Scientist: The target is a response regulator from an unclassified Rhizobium, possibly just one domain of it: MKLRVLIADESEAVRKIAADILGQMGYDCGQCATTLEALARSDAQMPDALIVDSAMTGALDLIRAVRSMRDGRRPLILYSLVKADLRCLMAGKTAGASDFLLKPFDRKVLAAAFSAIPSMEAVA

The starting design is a 74-residue minibinder: NSEEENVPLTPELEKLKKKLVEELAKRKFKSDSQALIFAVNFLFKDYPLDPDSPELFKMVKEALKEAKEEKKKQ

How does it sit?

Colleague: Its second and third helices and the loop between them cover a largely hydrophobic target patch around L86, L89, M90 and F100, bordered by R87, K93 and D99. Residues we number above 74 are the target's, and the rest are the binder's. All structures and binding effects here are computed predictions, not measurements. Each variant is built on and compared with the best design so far, the reference.

Scientist: Take V40L/N41P/V60L. V40 packs against L89, M90, K93 and F100, N41 hydrogen-bonds to K93 and D99, and V60 touches L86.

Colleague: It scores far below the reference, with no reliable binding arrangement. Proline probably disrupts helix 2, and leucine may crowd position 40.

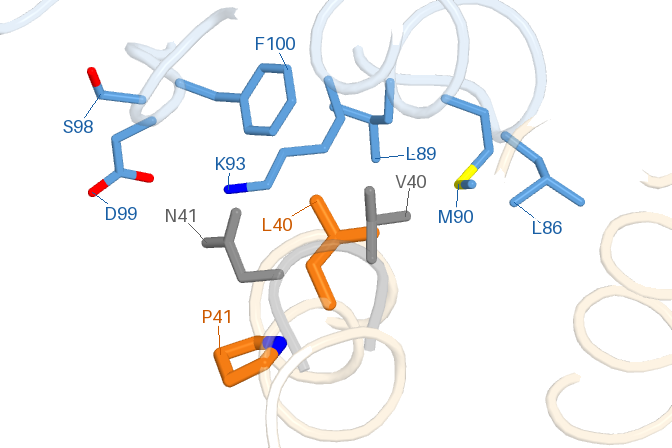
V40L and N41P near target L89, M90, K93 and D99, with old side chains gray, new ones orange and target residues blue. In every panel, a dashed line is a polar contact in that particular model; some don't hold up in repeat predictions, and the text doesn't count them.

Scientist: What about L36I/V40Q? L36 lies against A84, D85, L86 and L89.

Colleague: Far below too, and its placement is uncertain. Glutamine may leave a polar amide among hydrophobic neighbors.

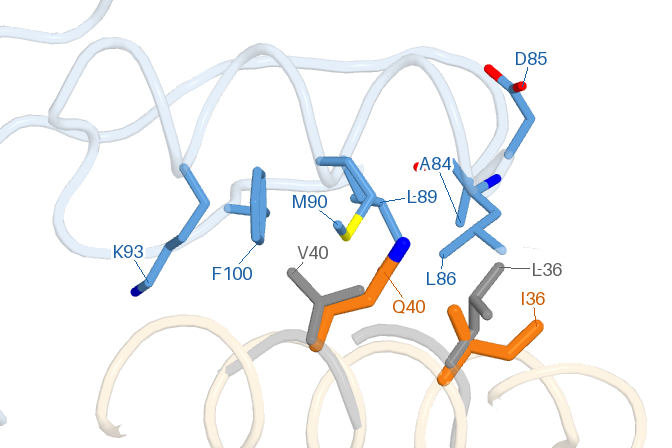
L36I and V40Q laid onto the reference pose, near target L86, L89 and M90.

Scientist: And N41A/F44P/F57L? F44 rests on K93 and T94, and F57 on L86 and R87.

Colleague: That scores below the reference. A41 loses the D99 bond, though its backbone bonds to K93. P44 only grazes K93, and L57 keeps just L86. New contacts from V40 and L43 apparently cannot compensate.

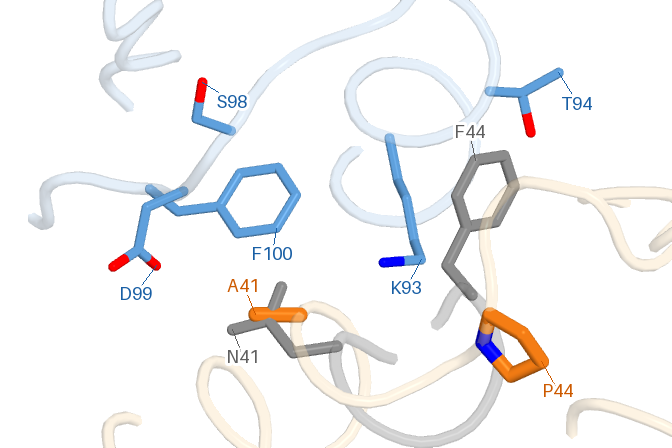
N41A and F44P beside target K93, T94 and D99.

Scientist: S33I/V40Q/F57W? S33 only brushes A84 and L102.

Colleague: It falls far below, without a dependable pose. Glutamine at 40 is again a suspect, though never tested alone.

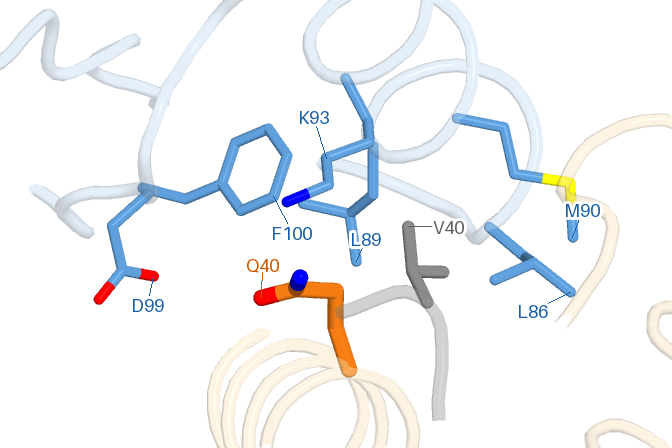
V40Q among target L89, M90, K93 and F100.

Scientist: How about S33V/L49G/L56K? Both leucines touch M90.

Colleague: It scores about level, so the reference stays. V33 packs against L102, and K56 still reaches M90. G49 and P51 lose M90 while L43 and F44 pick it up, so gains and losses may cancel.

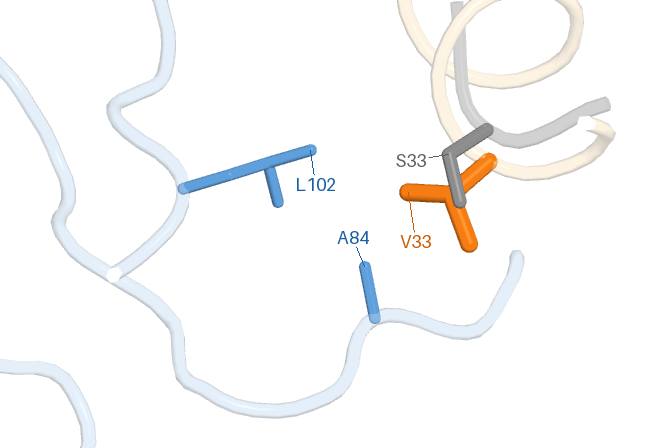
S33V beside target A84 and L102.

Scientist: L36V/I37L alters two neighbors. I37 sits against L89, F100 and L102.

Colleague: The pair lands far below the reference. L37 keeps those partners, but V36 retains only A84. Valine is probably too short to reach L86 and L89.

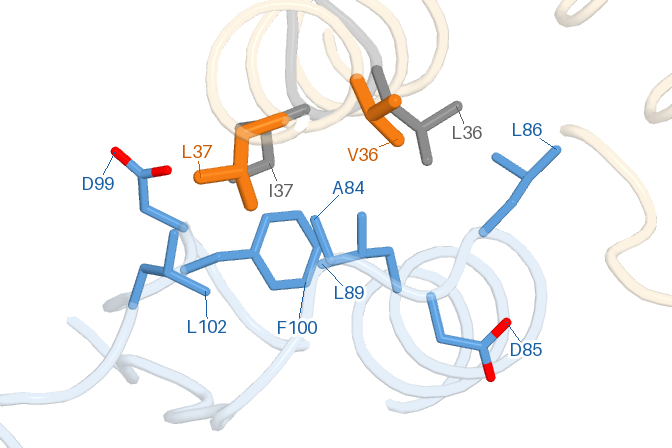
L36V and I37L near target A84, L86, L89 and F100.

Scientist: What does I37T/L49N/L56F do to those contacts with L89, F100, L102 and M90?

Colleague: It scores below. T37 keeps its partners, F56 stays on M90, and N49 just skims M90 and T94. Threonine's hydroxyl may suit that hydrophobic site poorly.

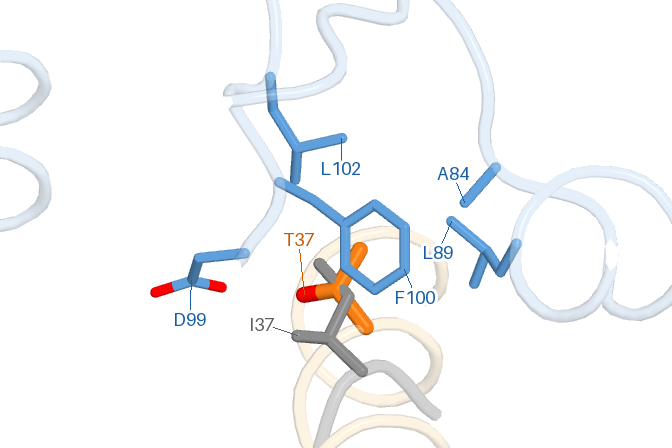
I37T facing target L89, F100 and L102.

Scientist: Consider S33A/L49M/F57R/E70I. Unlike the other three, E70 has no stable target contact.

Colleague: This scores above the reference and replaces it. R57 packs against L86 and M90, though near the like-charged R87. A33 and M49 touch only lightly, and I70 stays clear. The contacts don't explain the gain.

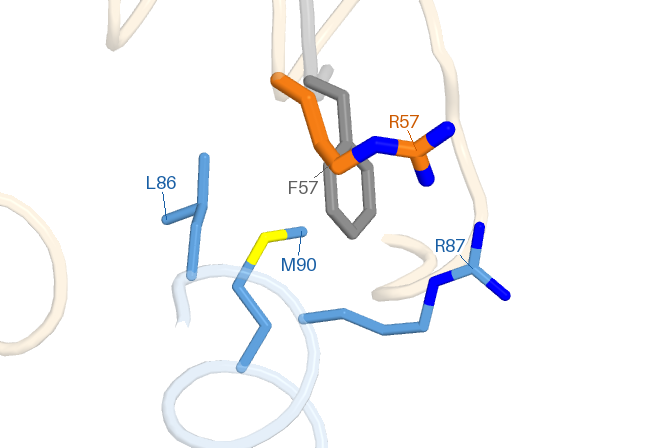
F57R near target L86, R87 and M90.

Scientist: With those carried forward, V60I/K61W? Both old residues touch L86.

Colleague: It scores above and becomes the reference. Both still meet L86, and their larger hydrophobic surfaces plausibly cover it better.

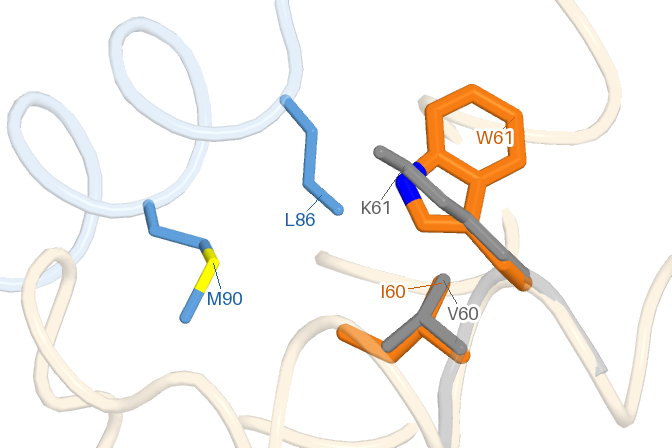
V60I and K61W near target L86 and M90.

Scientist: Q34A/V40R/D50E? Q34 grazes L102, D50 grazes M90, and V40 has its original partners.

Colleague: The score drops far below, and no trustworthy pose emerges. Burying a long, charged arginine near K93 would likely be costly.

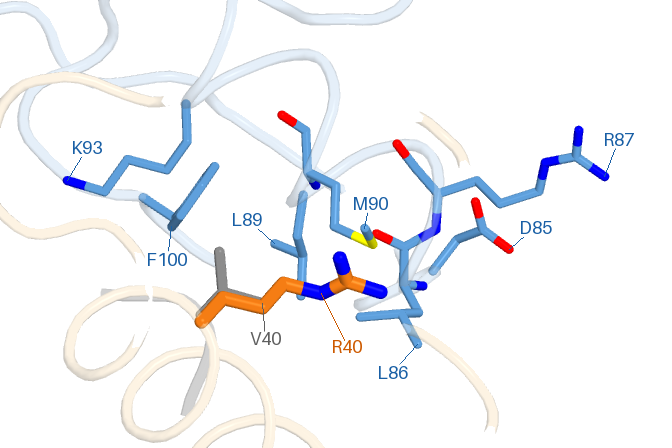
V40R laid onto the reference pose, near target L89, M90, K93 and F100.

Scientist: A33Q/V40I/N41D/L56A? A33 skims A84 and L102, N41 still bonds to K93 and D99, and L56 touches M90.

Colleague: Again far below, with an unresolved position. Aspartate could repel D99, and even isoleucine may overfill site 40, but these effects can't be separated.

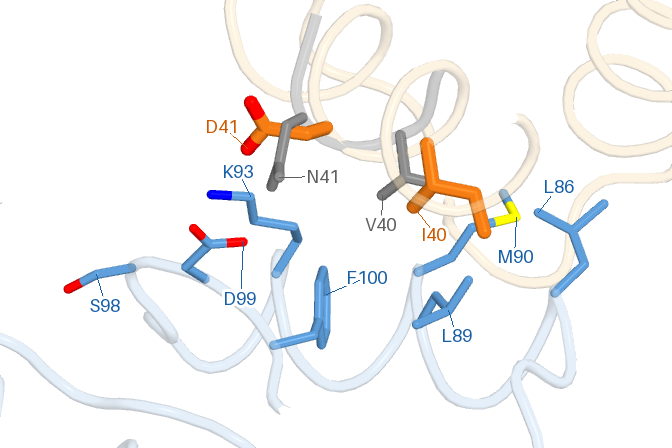
V40I and N41D laid onto the reference pose, near target M90, K93 and D99.

Scientist: And A33F/F44Q? In this reference, F44 packs against K93.

Colleague: It scores far below. F33 packs against L81, A84 and L102, and Q44 keeps K93. However, L36 loses A84, I37 loses L102 and V40 loses F100, suggesting the new ring wedges helix 2 away.

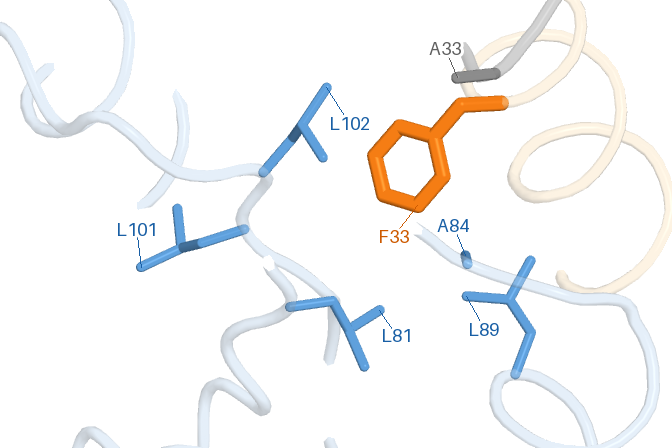
A33F beside target L81, A84 and L102.

Scientist: N41L/M49V/D52N? Besides N41's bonds, M49 here touches M90 and makes a backbone hydrogen bond with T94, and D52 forms a salt bridge with R87.

Colleague: That ends up far below the reference. L41 packs against K93, D99 and F100 without the hydrogen bonds, while V49 and N52 disengage. Losing so many polar links probably outweighs the added packing.

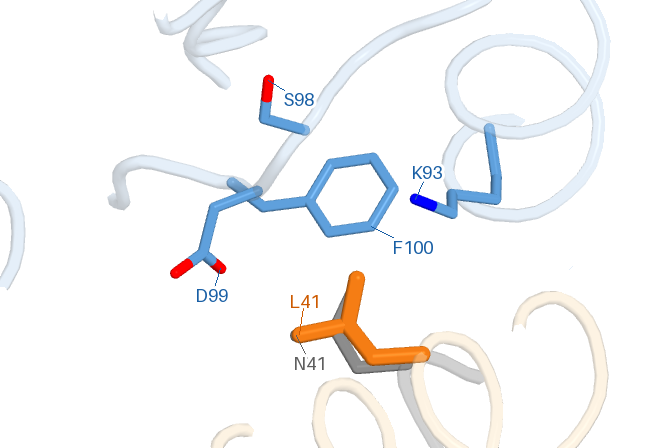
N41L beside target K93, D99 and F100.

Scientist: What about F44I/D52E, at the contacts with K93 and R87?

Colleague: It scores far below, although both contacts survive. The cause is unclear, but ring shape at 44 or side-chain length at 52 may matter.

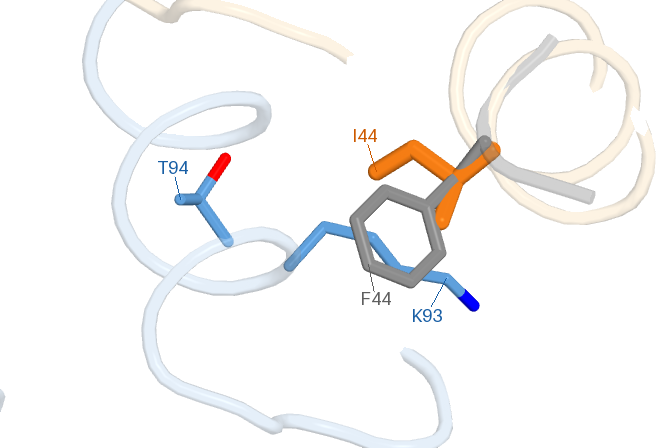
F44I beside target K93 and T94.

Scientist: M49S/D52I changes the loop residues that meet M90, T94 and R87.

Colleague: Far below the reference. S49 loses contact, I52 trades the salt bridge for packing on M90, and P51 leaves M90 and A91. The loop seems to shift.

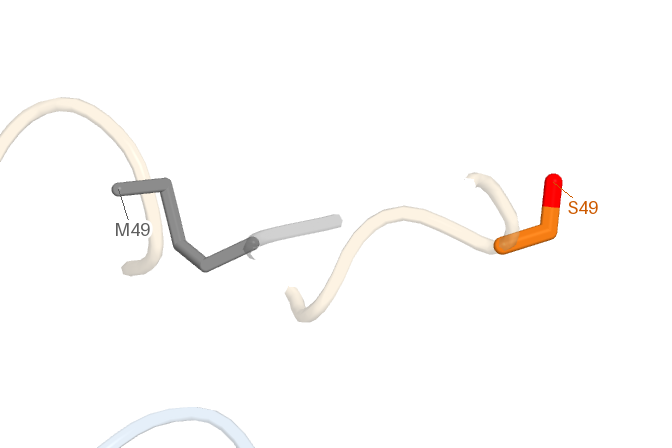
M49S with the old binder laid onto the new pose, and no target residue close enough to draw.

Scientist: T10S/F44Y/L56H? T10 has no steady contact, F44 meets K93, and L56 meets M90.

Colleague: It scores above and is the new reference. Y44 packs against M90, K93 and T94, and hydrogen-bonds to T94 and the M90 backbone. S10 stays clear and H56 only brushes M90. I60 gains M90, R57 stops packing on M90 and R87, and M49 loses its T94 bond. Tyrosine likely helps by adding a hydroxyl while keeping the ring, though no variant isolates it.

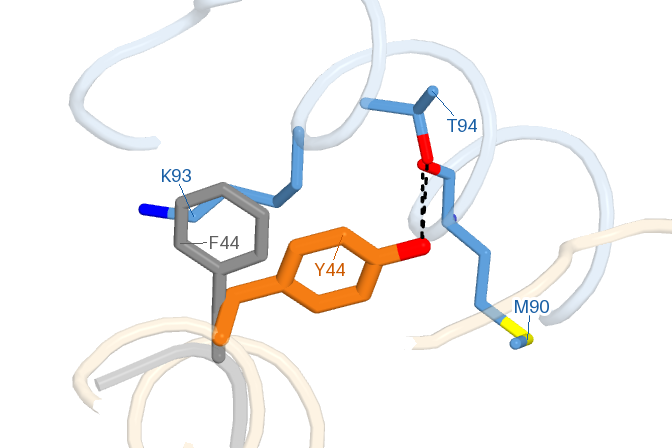
F44Y beside target M90, K93 and T94.

Scientist: Which design is best overall?

Colleague: That one, which scores far above the start with a confidently predicted interface. It carries T10S/S33A/F44Y/L49M/L56H/F57R/V60I/K61W/E70I: NSEEENVPLSPELEKLKKKLVEELAKRKFKSDAQALIFAVNFLYKDYPMDPDSPEHRKMIWEALKEAKEIKKKQ

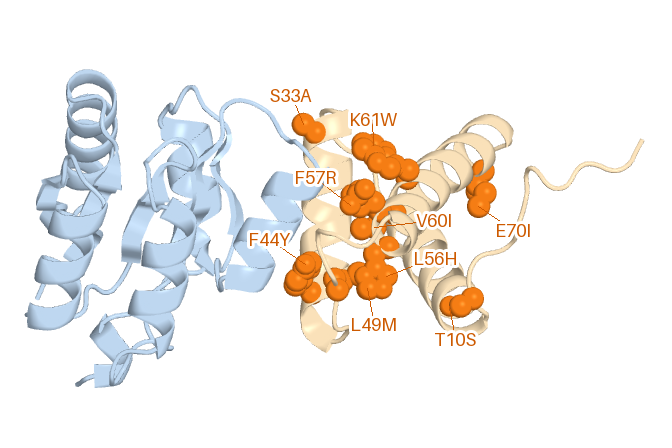
The final complex, with the target pale blue, the binder pale orange and side chains that differ from the start as orange spheres.

Scientist: So what does this target want from a binder?

Colleague: The predictions favor a closely fitted hydrophobic center, with L36, I37 and V40 covering the target's L86, L89, F100 and L102, and I60 and W61 adding bulk over L86. Around it they favor polar partners: N41 for K93 and D99, Y44 for T94 and the M90 backbone, and D52 for R87, with P51 resting on M90, A91 and T94. Positions 49, 56 and 57 appear more flexible.

They disfavor anything larger or more polar than valine at 40, a shorter side chain at 36, a bulky ring at 33, proline within helix 2, losing the ring at 44, and replacing N41 or D52. Since mutations always come in groups here, each of these preferences is an inference.